User: The target is a CsbD family protein from Bacillota.

Target sequence: MAFMDKLGQMANKVGEVAGDTFDYGKAKGKVVLEKGKIKDVKEAMGDYVYDAVSSSGEIDMDRIKAFCAEIDQHVANIEDLQAEARQSGDNLSETFGGREEE

Starting minibinder: SDDDEDDAADAFTGPLSPEERLALIRRFRRIRRRLQRAIRRFERQGNLQAAATIALILGRMTPVYDVLMIFGSIHQALRRVLRLGEQTLEIAAQ

The predicted pose of the binder on its target:
């Protein structure tokens, strides 16, 4: 009876690693998306500044503050997601200790 | 300049050299090929439960490979799952 039990145990072990890897990749993927949003906001802010300086020569600082607040939120989201990724990465690193012998 | 510190924070999982990356890709492809042959062998033998279980193992290995291809930073996880794949081949040979 050990054959199918051994295969089932392998499926479970691989499943644990794959689950932690999926969680890690999901968090890292969300970081990439948030960084893209920051680039978009920075681009929009730069476009606004260029247009304002080129036309009237005046910058509305309330609009600049709104852009910065949006960036701050994405930075905070990234910090949370990086913490999630570190937790999943730590789980993966901690579980590899026995594989080199067995 | 605000991007560089976040990338440095991930350095503990380590980026792969091109040579290390290629070696892991070759190892995965080799194990996948052998697992696929084992699946077909068990199907021909009528042991559909063993074939399905090995197919599940291979299917669970694939997200690890995919994440490595996208991010390149969790090679320890790939090495572990490749060893489990090799252990699966050892069991399947019994």
């Amino acid at each position: 009876m050990a054959f199918m039990d051994k295969l089932g145990q392998m499926a479970n072990k691989v499943g644990e690693v794959a689950g932690d890897t999926f969680d890690y990749g999901k968090a890292k993927g969300k970081v990439v998306l948030e960084k893209g949003k920051i680039k978009d906001v920075k681009e929009a802010m730069g476009d606004y500044v260029y247009d304002a300086v080129s036309s009237s020569g005046e910058i509305d600082m309330d609009r600049i503050k709104a852009f910065c607040a949006e960036i701050d939120q994405h930075v905070a989201n990234i910090e949370d997601l990086q913490a999630e990724a570190r937790q999943s990465g730590d789980n993966l690193s901690e579980t590899f200790g026995g594989r080199e012998e067995e | 300049s605000d991007d560089d510190e976040d990338d440095a924070a991930d350095a503990f999982t380590g980026p792969l050299s091109p040579e290390e990356r290629l070696a892991l890709i070759r190892r995965f492809r080799r194990i996948r090929r052998r697992l696929q042959r084992a699946i077909r062998r068990f199907e021909r033998q009528g042991n559909l439960q063993a074939a399905a279980t090995i197919a599940l193992i291979l299917g669970r290995m694939t997200p690890v490979y995919d994440v490595l291809m996208i991010f390149g930073s969790i090679h320890q996880a790939l090495r572990r799952v490749l060893r489990l794949g090799e252990q699966t081949l050892e069991i399947a040979a019994q």

All structures and binding effects here are computed estimates, untested by experiment.

For the first round, determine whether binding rises after D2G/I57F.

Advisor: No, predicted binding stays flat, so the starting design remains the current lead. In binder helix 3, I57 rests against target M10 and A11. The larger phenylalanine also reaches target V14, with no evident benefit. Binder loop position 2 has no lasting contact either way.

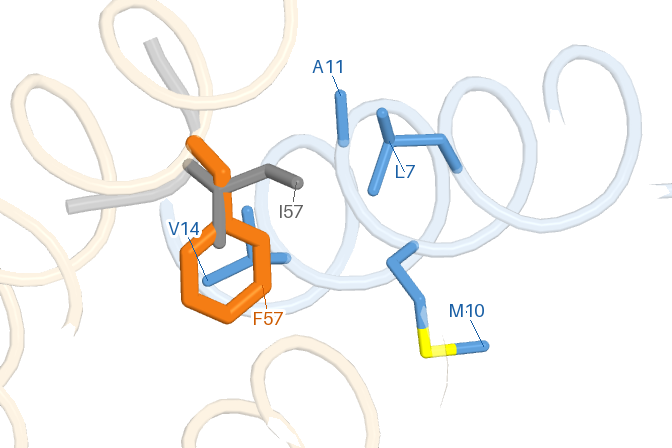
I57F beside target M10, A11 and V14, with the old side chain gray, the new one orange and target residues blue. Throughout, dashed lines are the polar contacts of just the one model drawn; the discussion ignores those that don't recur across predictions.

User: Would you expect I74M/R83Y to help the binder engage the target?

Advisor: No, modelled engagement seems unaffected. At binder loop position 74, methionine keeps isoleucine's contact with target Y24 and adds L92, but binder A77 loses L92, perhaps an even trade. In helix 4, R83Y gives up a glancing contact with target E101.

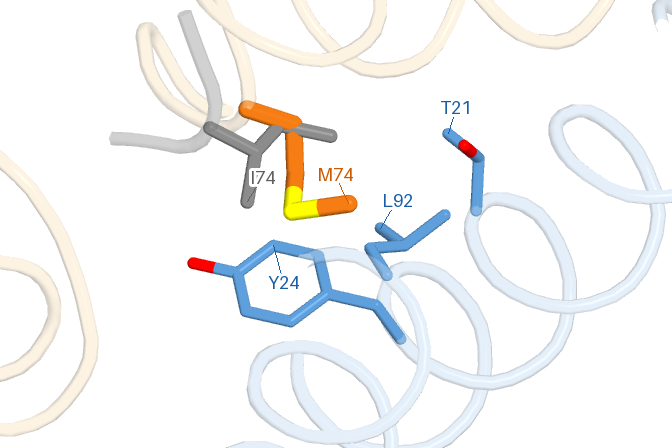
I74M with target T21, Y24 and L92.

User: If the M61H/Q76R variant were made, would it lose grip?

Advisor: Yes, its grip is predicted to loosen greatly. M61 in helix 3 lies against target V14, and Q76 in helix 4 against target F96. The variant cannot be placed reliably, so its contacts are unknown. Polar histidine may suit the greasy valine poorly, though either change could be responsible.

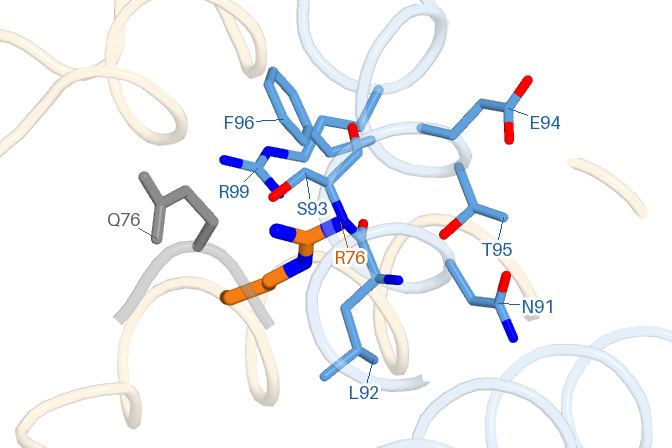
Q76R overlaid on the earlier pose, near target L92, F96 and R99.

User: Hypothetically, would F42I/M61S make binding worse or better?

Advisor: Far worse, by prediction, with no dependable bound arrangement. In the current lead, F42 in helix 2 meets target F3. This pair removes that aromatic partner and again puts a polar residue where methionine covers target V14. Lost hydrophobic packing is a plausible cause at either site.

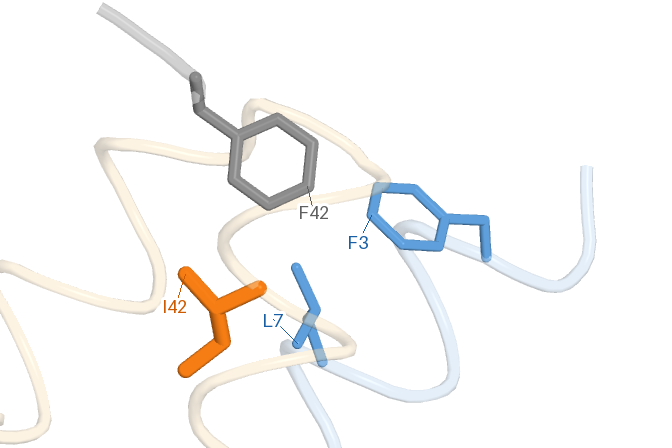
F42I overlaid on the earlier pose, beside target F3 and L7.

User: What is the net effect of altering the current lead with F71Y/Q94H?

Advisor: No net effect on binding is predicted. F71 in helix 3 sits against target G25 and K28; tyrosine preserves the ring and those contacts, adding target Y24. At the binder's tip, Q94H loses only a faint touch on target K6.

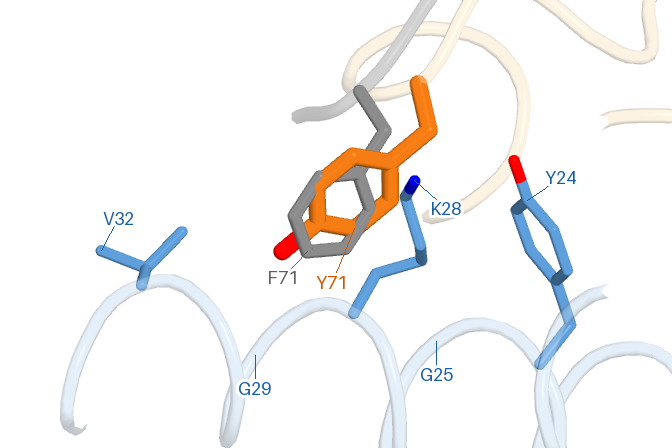
F71Y with target Y24, G25 and K28.

User: Does F71H/Q87I bind more tightly or more loosely than the current lead?

Advisor: More loosely, as modelled. Binder H71 contacts target Y24 and K28 but leaves G25. Glycine exposes a flat patch of helix, which a larger, less polar ring may cover better. In helix 4, I87 firms up glutamine's marginal contact with target M10, while binder I91 loses it. Neither change is isolated.

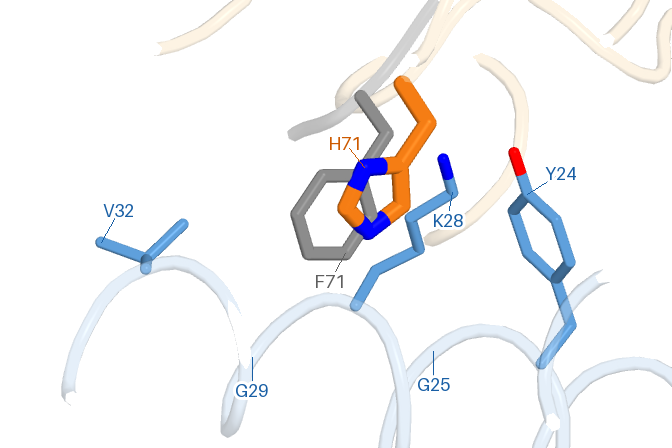
F71H with target Y24, G25 and K28.

User: Determine whether binding rises after V67I/Q87M.

Advisor: No, computed binding stays level. Position 67 in helix 3 keeps target T21 and swaps G25 for F22. Binder M87 takes over target M10 from binder I91, as I87 does in the previous round. That similarity hints that F71H causes the loss there.

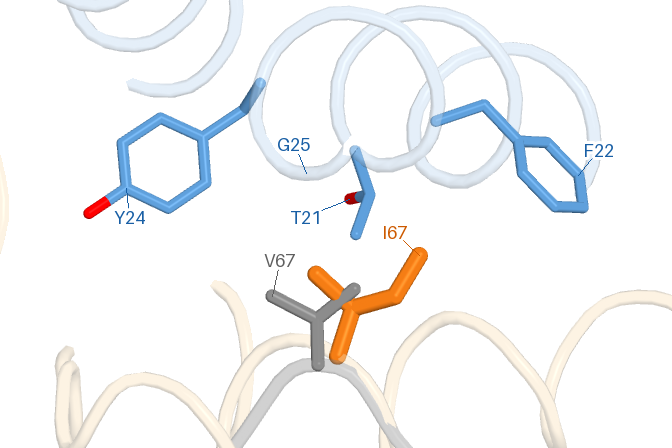
V67I with target T21, F22 and G25.

User: Would you expect D10E/Q76K to help engagement?

Advisor: No, predicted engagement is about the same. D10 in helix 1 forms a salt bridge with target K28, which the longer glutamate does not retain. Binder Q76 leans on target F96, whereas lysine only grazes F96 and E100. Neither original contact appears essential.

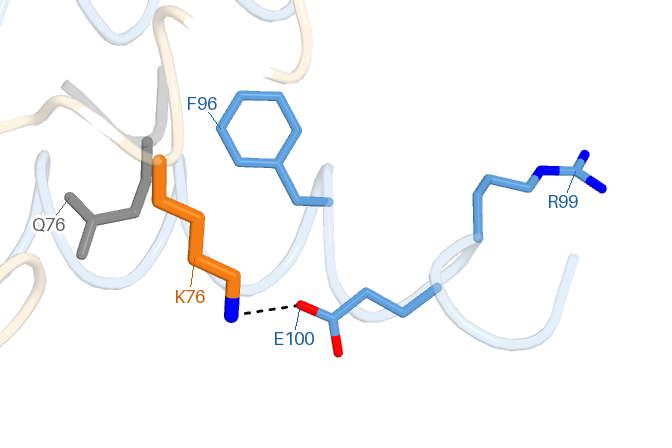
Q76K with target F96, R99 and E100.

User: Would a D10W/S73I variant lose grip?

Advisor: Yes, its modelled grip loosens. Binder W10 trades the salt bridge to target K28 for packing against Y24 and G89. In the binder's loop, I73 still touches target Y24 but cannot make serine's hydrogen bond. The added hydrophobic bulk apparently fits less well than the small polar pair.

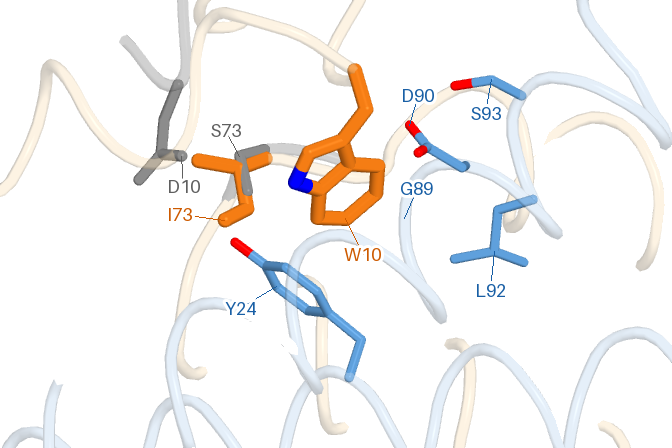
D10W/S73I near target Y24 and G89, with the old binder overlaid on the new pose.

User: Hypothetically, would F71I/A77S make binding worse or better?

Advisor: Much worse, in the prediction, and the new contacts are too uncertain to describe. The binder loses its ring over target G25 and K28, while A77 in helix 4, which touches target L92, becomes polar. Branched isoleucine may cover glycine poorly, and serine may be ill suited beside leucine.

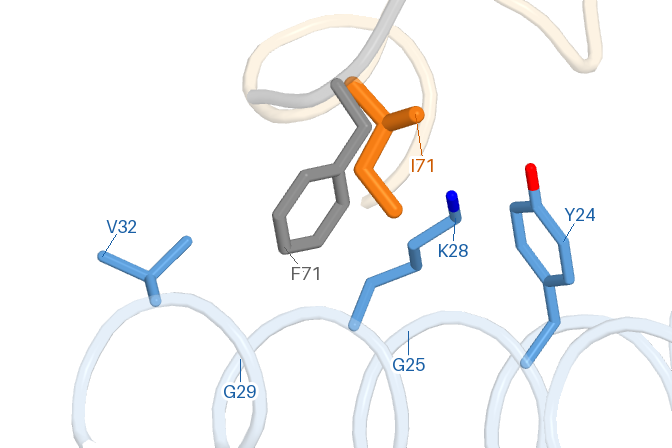
F71I with target Y24, G25 and K28.

User: What is the net effect of L56V/R80V?

Advisor: No net shift in binding is expected. Position 56 in helix 3 skims target A11 with either side chain. In helix 4, R80V keeps target F96 but releases V17, which binder V81 picks up, possibly compensating. Arginine's charge seems dispensable here.

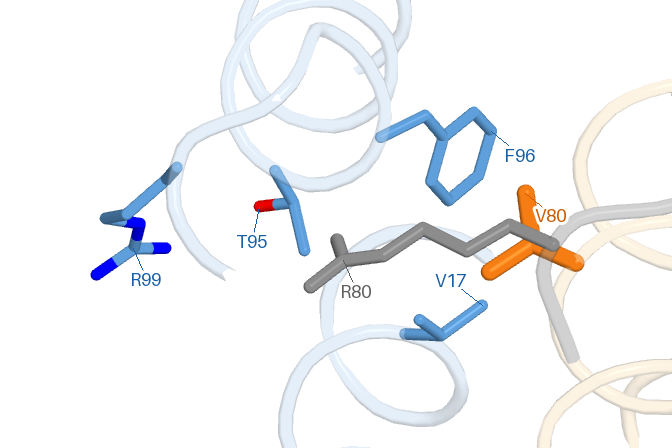
R80V with target V17 and F96.

User: Tell me whether F42S/V64E binds more tightly or more loosely.

Advisor: Far more loosely, by prediction, with no trustworthy placement on the target. Serine removes the binder's ring beside target F3. V64 in helix 3 nestles against target A18 and T21, where glutamate would probably bury an unpaired charge. Either could be costly.

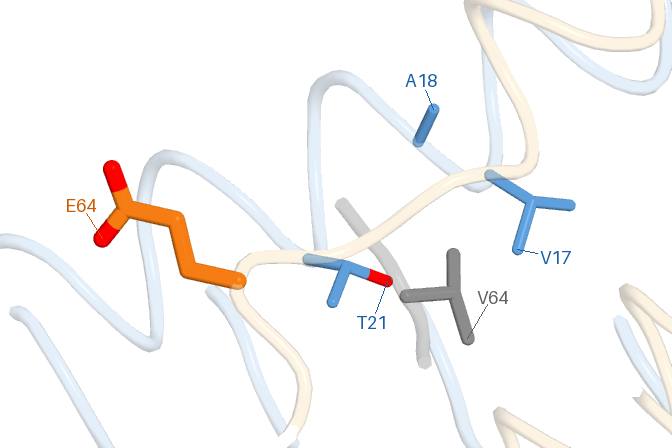
V64E overlaid on the earlier pose, near target V17, A18 and T21.

User: Determine whether binding rises after P63I/L68F.

Advisor: Yes, predicted binding rises, and this variant becomes the current lead. P63 has no stable target contact, whereas isoleucine reaches target F22. Replacing proline may also steady binder helix 3. Position 68 in that helix makes no lasting contact before or after, although an indirect contribution remains possible. Elsewhere, binder D6 gains a salt bridge to target K35, and binder R60 and V81 meet target A18 and V17, respectively.

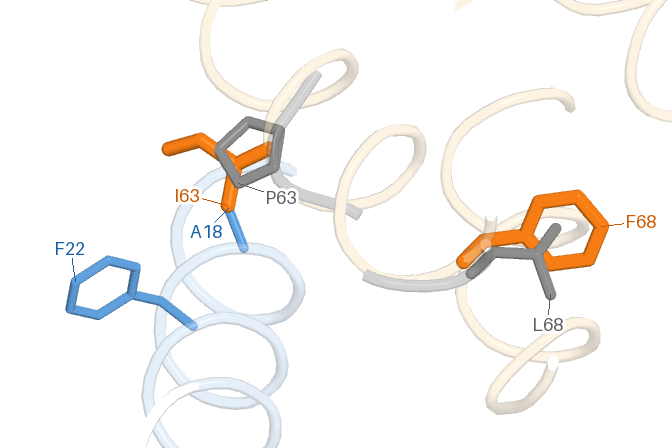
P63I/L68F with target A18 and F22.

User: Would you expect T13E/S73A to help this new lead engage?

Advisor: No, computed engagement seems unaffected. In helix 1, E13 brushes target Y24, where threonine has no persistent contact. Binder A73 loses the hydrogen bond to Y24 and only grazes it. This suggests that losing that bond does not alone explain the D10W/S73I result.

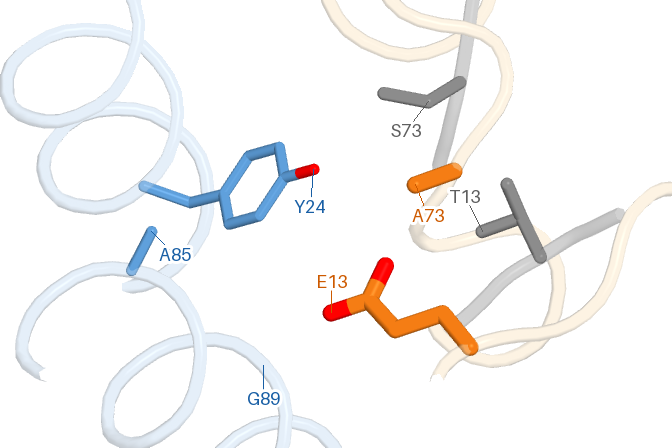
T13E/S73A with target Y24, A85 and G89.

User: If the D10E/I74L variant were made, would it lose grip?

Advisor: No, its grip is predicted to tighten, and both changes join the current lead. Binder L74 keeps target Y24 and adds L92. Binder D10, by now hydrogen-bonded to target Y24, loses steady contact as glutamate, and the bridge from binder D6 to target K35 disappears. Leucine's shape may suit this hydrophobic patch, but methionine reaches the same residues in I74M/R83Y without a gain, so contacts alone do not explain the result.

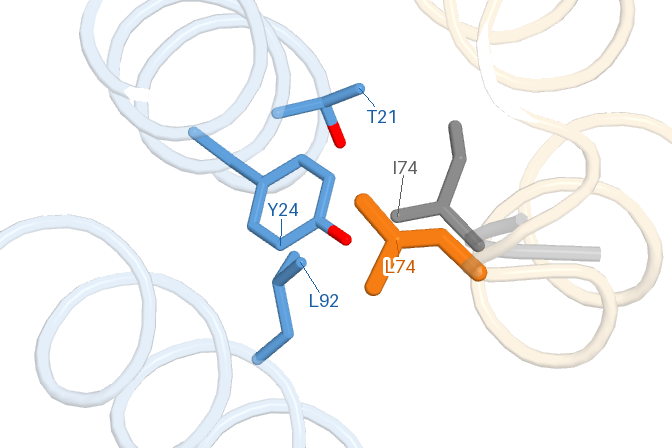
I74L with target T21, Y24 and L92.

User: Hypothetically, would I63V/A77G make binding worse or better?

Advisor: Worse, as modelled, so neither change is kept. Binder V63 still meets target F22, with a smaller side chain. Binder G77 loses target L92 and only skims V17 and F96. Thinner packing, or glycine's tendency to loosen a helix, could account for the drop.

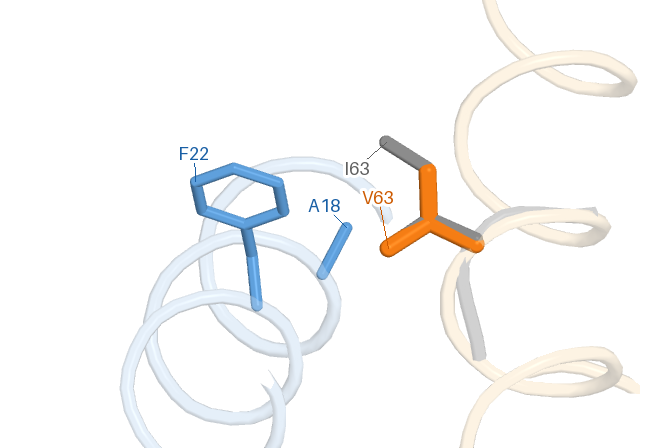
I63V with target A18 and F22.

User: Which design is best overall, and what does this target want from a binder?

Advisor: The best carries D10E/P63I/L68F/I74L. It is predicted to bind far better than the start, with a confidently modelled interface.

Final sequence: SDDDEDDAAEAFTGPLSPEERLALIRRFRRIRRRLQRAIRRFERQGNLQAAATIALILGRMTIVYDVFMIFGSLHQALRRVLRLGEQTLEIAAQ

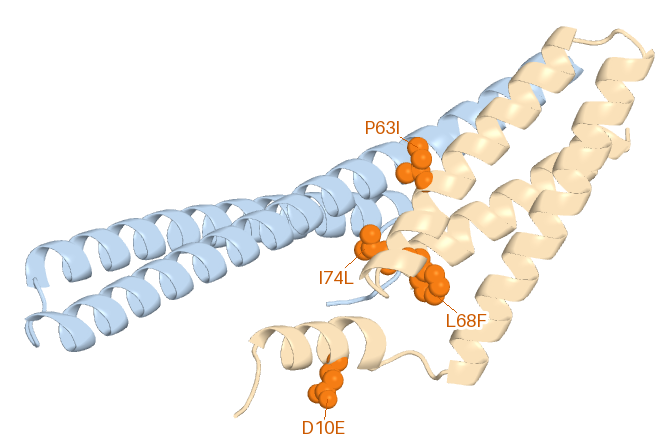
The final complex, with the target pale blue, the binder pale orange and the side chains of D10E/P63I/L68F/I74L as orange spheres.

The predictions favor a long, mostly hydrophobic face built around binder helices 3 and 4. At one end, binder F42, A50, T53, I54, I57 and I91 cover the patch formed by target F3, L7 and M10. Midway, binder R60 hydrogen-bonds to the backbone of target A11, while binder V64, V67, V81 and L84 line the target helix from K13 to G25.

They also favor isoleucine at binder position 63 against target F22, phenylalanine or tyrosine at 71 over target G25, leucine at 74 against target Y24 and L92, and alanine at 77 beside target L92. The peripheral salt bridges and hydrogen bonds look more expendable.

They disfavor polar replacements at binder position 61, charge at 64, loss of the ring at 42, histidine or isoleucine at 71, serine or glycine at 77, and bulky hydrophobic residues at 10 and 73 together. Because every round pairs two changes, each of these preferences remains an inference.